# A helical minibinder against an archaeal glutaredoxin

The target is an archaeal glutaredoxin, one of a family of small thiol-disulfide redox proteins.

Target sequence: MKSPLHQFEGVETDFLVFSKTICGYCVAAKRLLDASHLSYTEVNLDDNNQLRSDLIMTTGHRTVPIIFDMRAGITFIGGFDELKRYL

Starting binder, 64 residues: SPESRERDEALVRFMLDEIRREARARGLSARRYRRRLREAAERADIDEVAQLYLQILREIEAAQ

Backbone model:
């Protein structure tokens, strides 16, 4: 099975954020990246349950946001709490 | 759960701090904006609070 991240290898922003529309922690993660002057690409999962399931299986992270650092390869961070500690 | 409640409380503090910074950057008082969010946090789930937070940020930007 291919990694679900293969299709995102061309992303040129600093971070990649998988989110849902109604998601307070997703809001906070995006604001934290903005405040840190870090760019991000957002992928909304509202209507993509297959991608959401593949991400959960790959990362073990069952909730949104699901965040990756794209600056030096693809590094899984976690959610808002992990991002806050990482930065 | 206790951990979930603690995370939500920490997130509300993050949002309150962001409101203060954004209002001050524009020469606006943050007091009423922050009170609205705190009151909402007493009665609404975190997702609803985050939607109010976004609306407050839009109001701050528009008021400058």
């Amino acid at each position: 099975m291919k990694s679900p991240l293969h299709q995102f290898e061309g992303v040129e922003t600093d971070f990649l954020v998988f989110s849902k529309t109604i998601c307070g922690y997703c809001v906070a993660a995006k604001r934290l990246l903005d405040a840190s002057h870090l760019s991000y690409t957002e992928v909304n999962l509202d209507d993509n349950n297959q991608l959401r399931s593949d991400l959960i299986m790959t990362t073990g992270h069952r909730t949104v946001p699901i965040i990756f650092d794209m600056r030096a390869g693809i590094t899984f961070i976690g959610g808002f709490d992990e991002l806050k500690r990482y930065l | 759960s206790p951990e979930s409640r603690e995370r939500d409380e920490a997130l509300v503090r993050f949002m309150l701090d962001e409101i203060r910074r954004e209002a001050r950057a524009r020469g606006l008082s943050a007091r009423r904006y922050r009170r609205r969010l705190r009151e909402a946090a007493e009665r609404a789930d975190i997702d609803e609070v985050a939607q109010l937070y976004l609306q407050i940020l839009r109001e701050i930007e528009a008021a400058q």

The site comprises target loop residues I22 and C23 and helical residues G24, Y25, V27, A28, R31, L32, F80 and D81. All structures and binding outcomes here are computed, not measured. Each mutant is made from and compared with the reference, the best design so far. Substitutions are always in the binder.

## Beside target R31

Compared with the reference, does L57E improve predicted binding? No, it declines. In helix 3, binder L57 rests against target R31, whereas the mutant cannot be placed with confidence. Glutamate could in principle pair with arginine, but nonpolar contact seems more useful here.

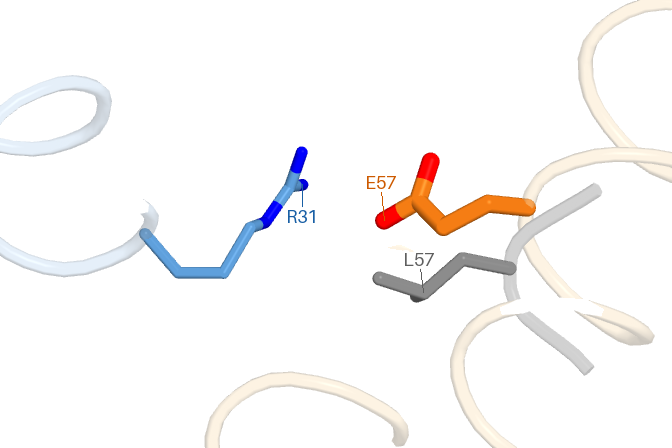
L57E, overlaid on the earlier pose, is shown near target R31, with the old side chain gray, the new one orange and target residues blue. Only one of the repeated predictions is pictured each time, with dashes for its possible hydrogen bonds; the discussion ignores those that don't recur across predictions.

Is E22W predicted to be deleterious to binding? Yes, it is. Binder E22, in helix 1, forms a salt bridge with target R31, and with tryptophan no reliable complex emerges. The bulky ring may be the problem, rather than the missing charge alone.

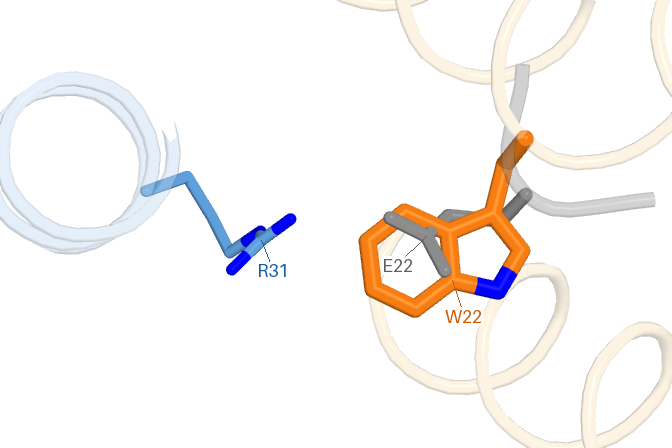
E22W is shown with target R31.

## Target Y25 and the neighboring loop

Are D8M and L11F together expected to enhance or reduce affinity? To reduce it greatly. In helix 1, binder D8 hydrogen-bonds to target Y25, while L11 nestles against target Y25, A28 and F80. The mutant's placement is uncertain. Lost polar bonding or crowding by the new ring could each be responsible.

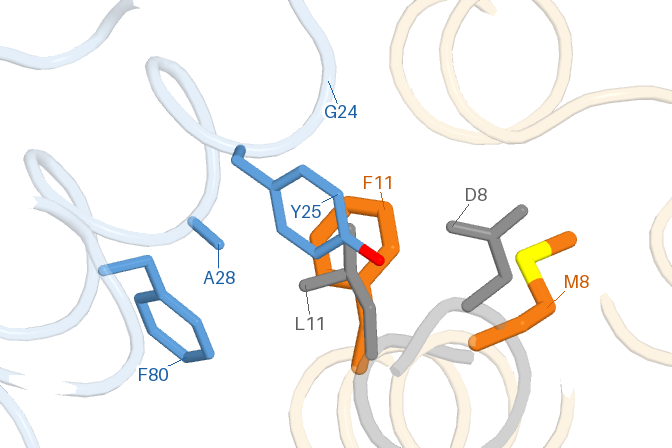
D8M and L11F are shown with target G24, Y25, A28 and F80.

Does I46H with L54W hurt predicted binding? Yes, badly. On helix 3, binder I46 touches target Y25 and binder L54 touches target V27. The mutant has no dependable binding mode. Histidine adds polarity and tryptophan adds bulk, and either might spoil these nonpolar contacts.

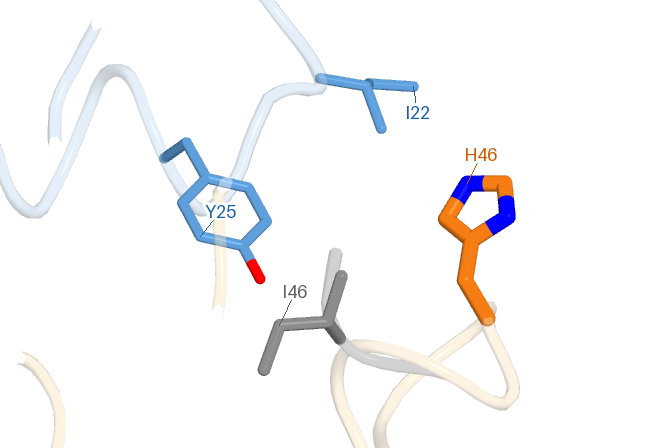
I46H, overlaid on the earlier pose, is shown with target I22 and Y25.

Does D47L improve on the reference's predicted binding? No, it declines sharply. Binder D47, in helix 3, lies against target I22 and C23 and hydrogen-bonds to the backbone of G24. A leucine side chain cannot accept that bond, which may be why the mutant finds no convincing fit.

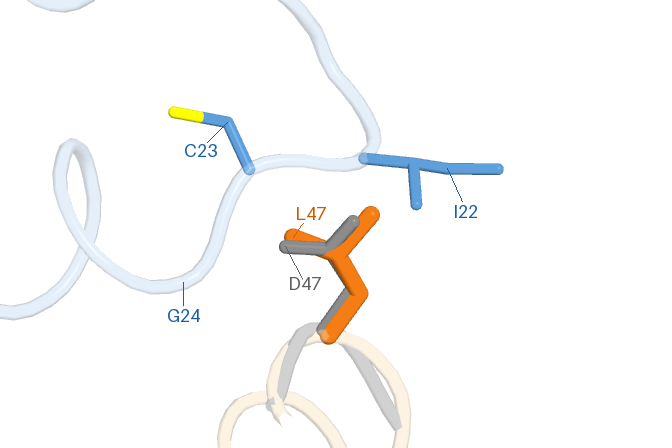
D47L, overlaid on the earlier pose, is shown with target I22, C23 and G24.

## Along binder helix 1

Is M15F deleterious to modelled binding? No, it is highly advantageous. Binder M15 only grazes target G24, whereas F15 sits against target V27 and A28. The rigid ring probably covers a nonpolar patch that methionine leaves unused. The mutant becomes the reference, even though binder R21 now approaches the similarly charged target R31.

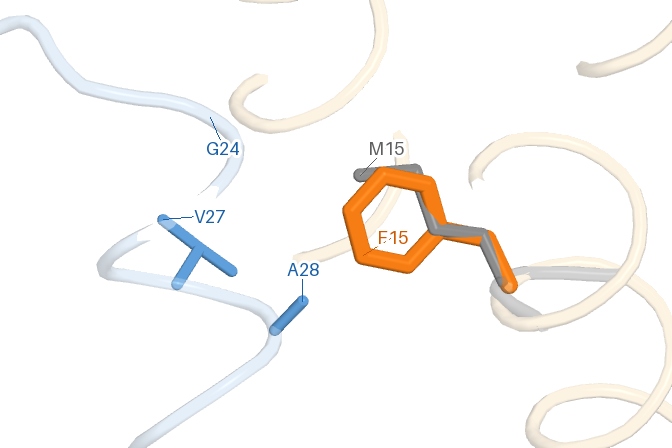
M15F is shown with target G24, V27 and A28.

Is L11V expected to be affinity-enhancing or affinity-reducing? Enhancing, so it is carried forward. Valine keeps leucine's contacts with target Y25 and F80 but gives up A28. Binder R7 also loses its backbone hydrogen bond to target Y25 and its salt bridge with D81. These losses do not explain the gain, though a smaller side chain may seat more easily.

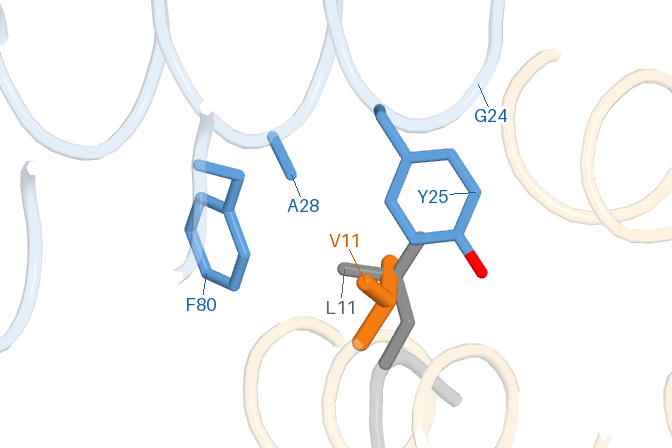
L11V is shown with target G24, Y25, A28 and F80.

Does E18D with E22V hurt predicted binding? No, it helps, and both substitutions join the reference. The shorter D18 keeps the packing and salt bridge that E18 makes with target R31, while V22 trades its predecessor's bridge for a glancing touch. Binder R7 regains its bridge to target D81, and binder Y53 loses contact with target R31. Neither substitution can take sole credit, but R31 apparently does not need both acidic partners.

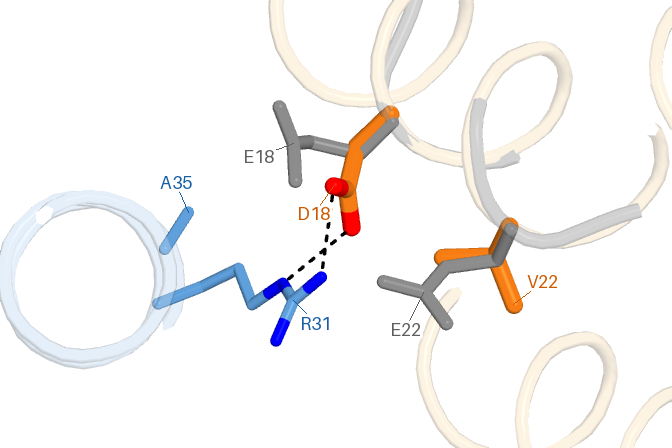
E18D and E22V are shown with target R31 and A35.

Against the reference, does D18F with R21Y improve computed binding? No, it falls steeply. The pair removes binder D18's salt bridge with target R31 along with binder R21's nearby positive charge, and no trustworthy complex results. Losing the bridge or adding aromatic bulk probably outweighs any relief from repulsion.

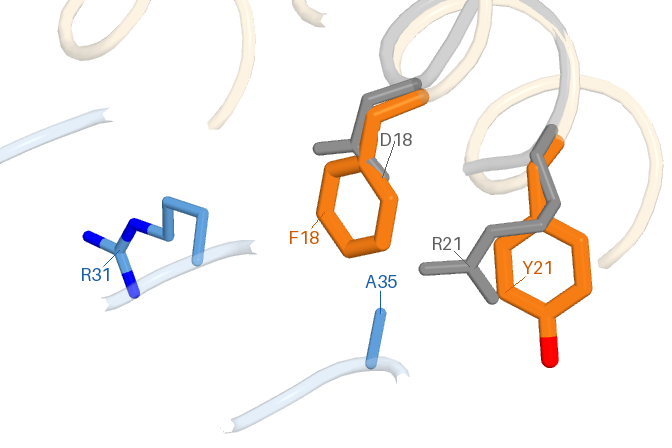
D18F and R21Y are shown with target R31 and A35.

## The nonpolar surface around target V27 and F80

Is A50Y predicted to be deleterious? Yes, severely. Binder A50, in helix 3, fits against target G24 and V27, and the mutant cannot be reliably positioned. Alanine facing glycine lets helices approach closely, which likely leaves no room for tyrosine.

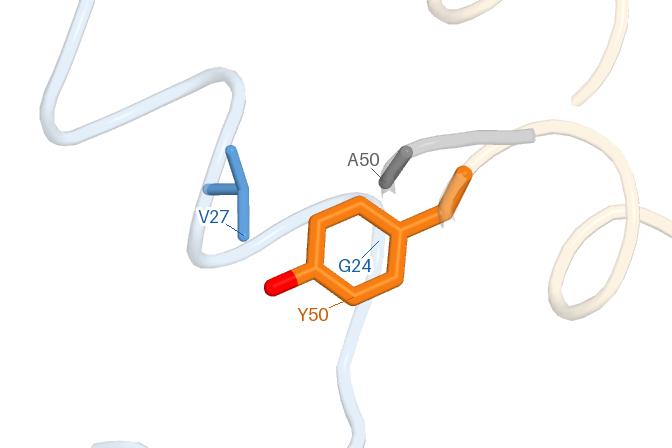
A50Y is shown with target G24 and V27.

Should V11W be expected to raise or lower affinity? To lower it greatly. Binder V11 meets target Y25 and F80, while the tryptophan mutant has no clear arrangement on the target. Together with valine's advantage over leucine, this suggests a tight space.

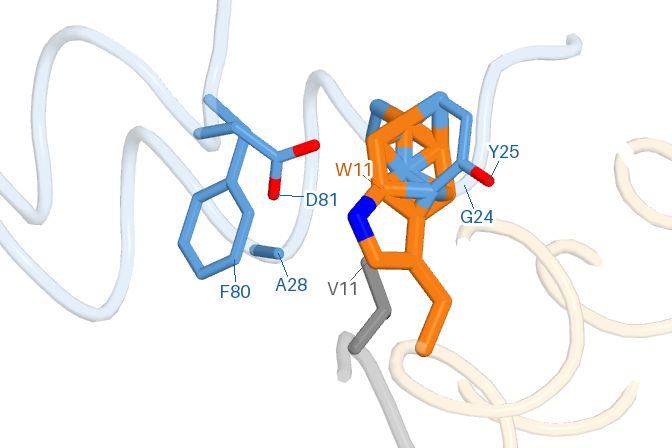
V11W is shown with target G24, Y25, A28, F80 and D81.

Does L54Y hurt modelled binding? Yes, it does. Both leucine and tyrosine touch target V27, so the contacts do not explain the decline. A compact aliphatic side chain may simply match valine better than a hydroxyl-bearing ring does.

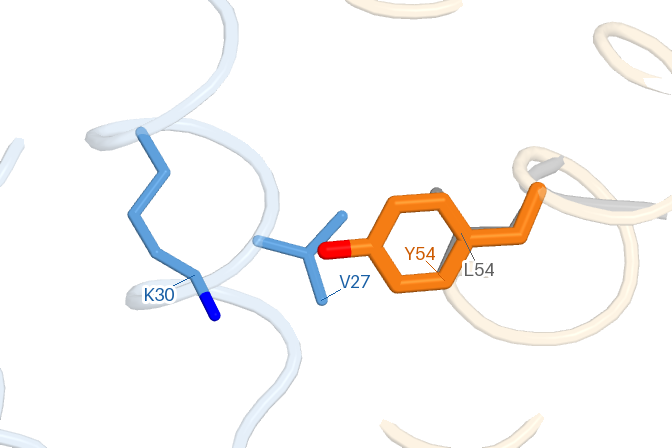
L54Y is shown with target V27 and K30.

## Polar contacts and their aromatic neighbors

Compared with the reference, does D18Q with D47N improve predicted binding? No, it drops a long way. Binder Q18 makes a hydrogen bond to target R31 in place of aspartate's packing and salt bridge. Binder N47 retains the contact with target I22 and the bond to the G24 backbone. Since both amides still hydrogen-bond, negative charge may matter at one or both positions.

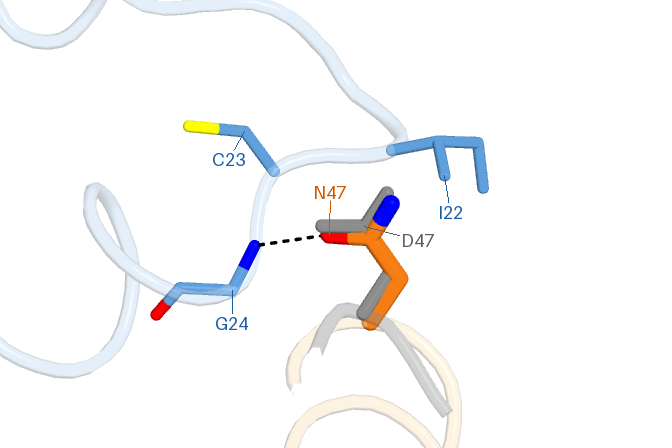
D47N is shown with target I22, C23 and G24.

Is R7Q with F14M deleterious to computed binding? Yes, strongly, and the binder shifts on the target. In helix 1, R7 touches target Y25 and pairs with D81, whereas Q7 only brushes target V27 and R31. Binder F14 spans target A28, R31, L32 and F80, whereas M14 lands on target G24 and Y25. Binder D8's backbone hydrogen bond, D18's salt bridge and I46's packing also vanish. Either original residue may help hold the binder in register.

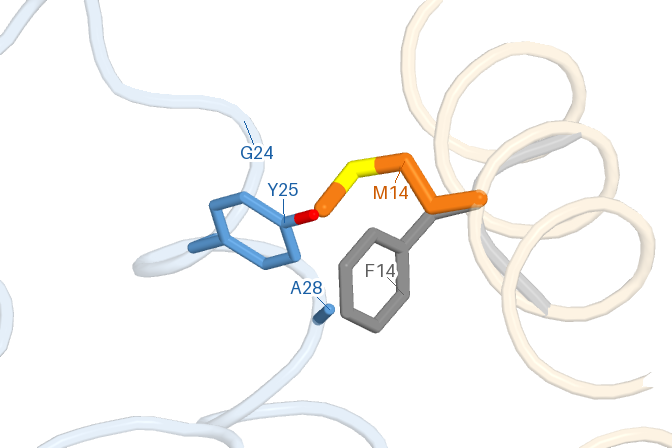
F14M is shown with target G24, Y25 and A28, with the old binder overlaid on the new pose.

Is R21E expected to enhance or reduce affinity? Neither, so the reference keeps R21. The substitution removes a positive charge near target R31, but binder E21 finds no lasting partner. The original repulsion is presumably weak, perhaps because water screens it.

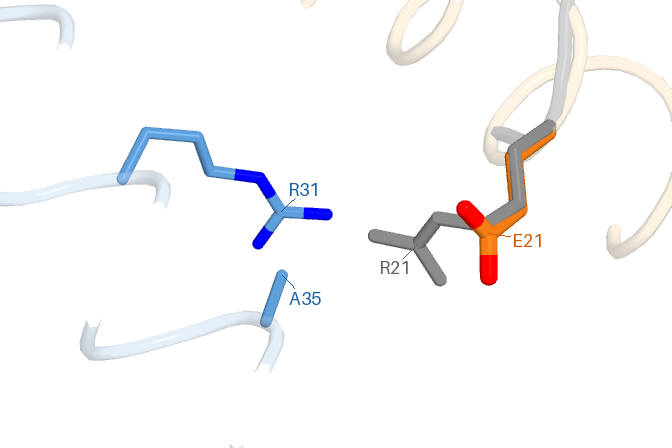
R21E is shown with target R31 and A35.

Does F14M with V22W hurt predicted binding? Yes, it hurts. Binder M14 still reaches target A28 and R31 but not L32 or F80, and W22 makes no stable contact where V22 skims target R31. Binder R7 picks up target F80 and binder V11 picks up target A28, while binder D8 loses its backbone bond to target Y25. Reduced coverage at position 14 is a plausible cause, although W22 may contribute.

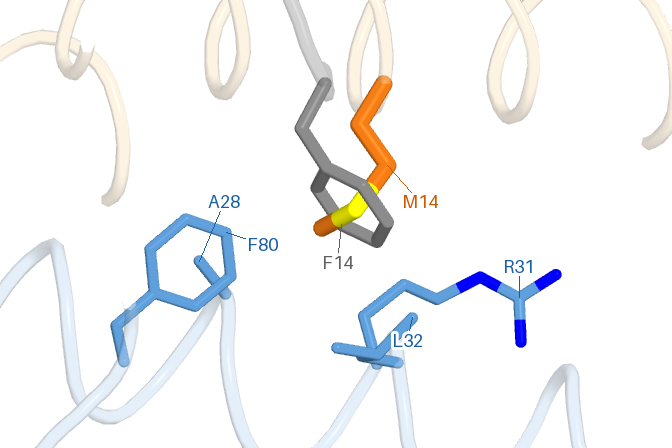
F14M is shown with target A28, R31, L32 and F80.

Does Y53D improve modelled binding over the reference? No, it declines markedly. Binder Y53, in helix 3, leans on target V27, and D53 exchanges this for a salt bridge with target R31. The new ion pair apparently cannot repay the lost packing, perhaps because binder D18 already serves that arginine.

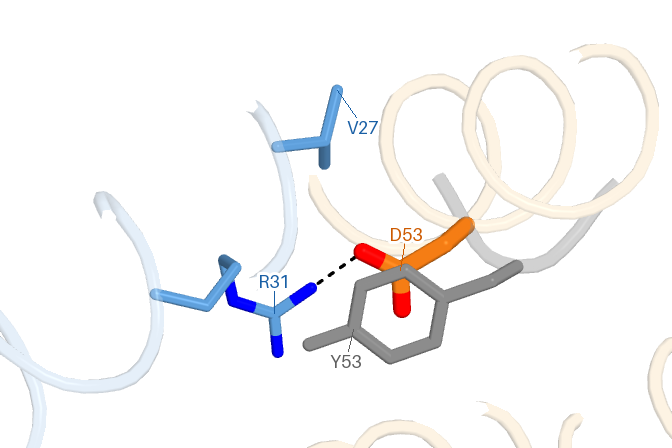
Y53D is shown with target V27 and R31.

Is V11L with F15V predicted to be deleterious? Yes, very. Binder V11 contacts target Y25 and F80, and binder F15 covers target V27 and A28, but the mutant yields no credible complex. Leucine at position 11 is tolerated beside F15 in an earlier reference, so losing the ring probably accounts for much of the damage, though the pair does not isolate it.

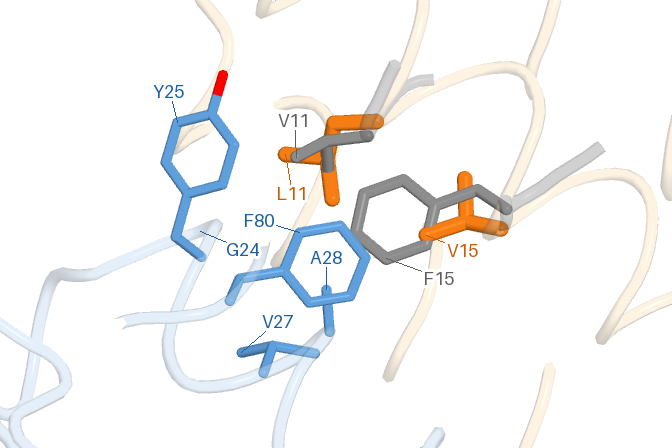
V11L and F15V are shown with target G24, Y25, V27, A28 and F80.

## The whole interface

The best design carries L11V, M15F, E18D and E22V. It is predicted to bind far better than the start, with a confidently modelled interface.

Final sequence: SPESRERDEAVVRFFLDDIRRVARARGLSARRYRRRLREAAERADIDEVAQLYLQILREIEAAQ

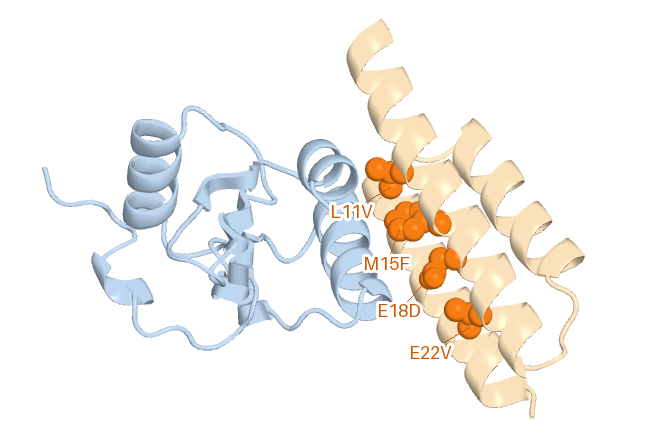
The final complex is shown with the target pale blue, the binder pale orange and side chains that differ from the start as orange spheres.

The predictions favor a nonpolar center with carefully matched sizes. On binder helix 1, that means phenylalanine at 15 over target V27 and A28, compact valine at 11 against target Y25 and F80, and probably phenylalanine at 14 to reach target L32 and F80. On helix 3, they favor small A50 opposite target G24, Y53 and L54 against target V27, and leucine over glutamate at 57.

Around this center, they favor binder D47 at the target G24 backbone and an acid at binder position 18 for target R31. Binder R7 pairs with target D81, and binder D8 and I46 engage target Y25, though these positions, like 14 and 18, are varied only in pairs. Binder position 21 tolerates either charge.

The predictions disfavor large rings at binder positions 11, 22, 50 and 54, neutralizing D18 and D47 together, and giving up Y53's packing for an extra salt bridge.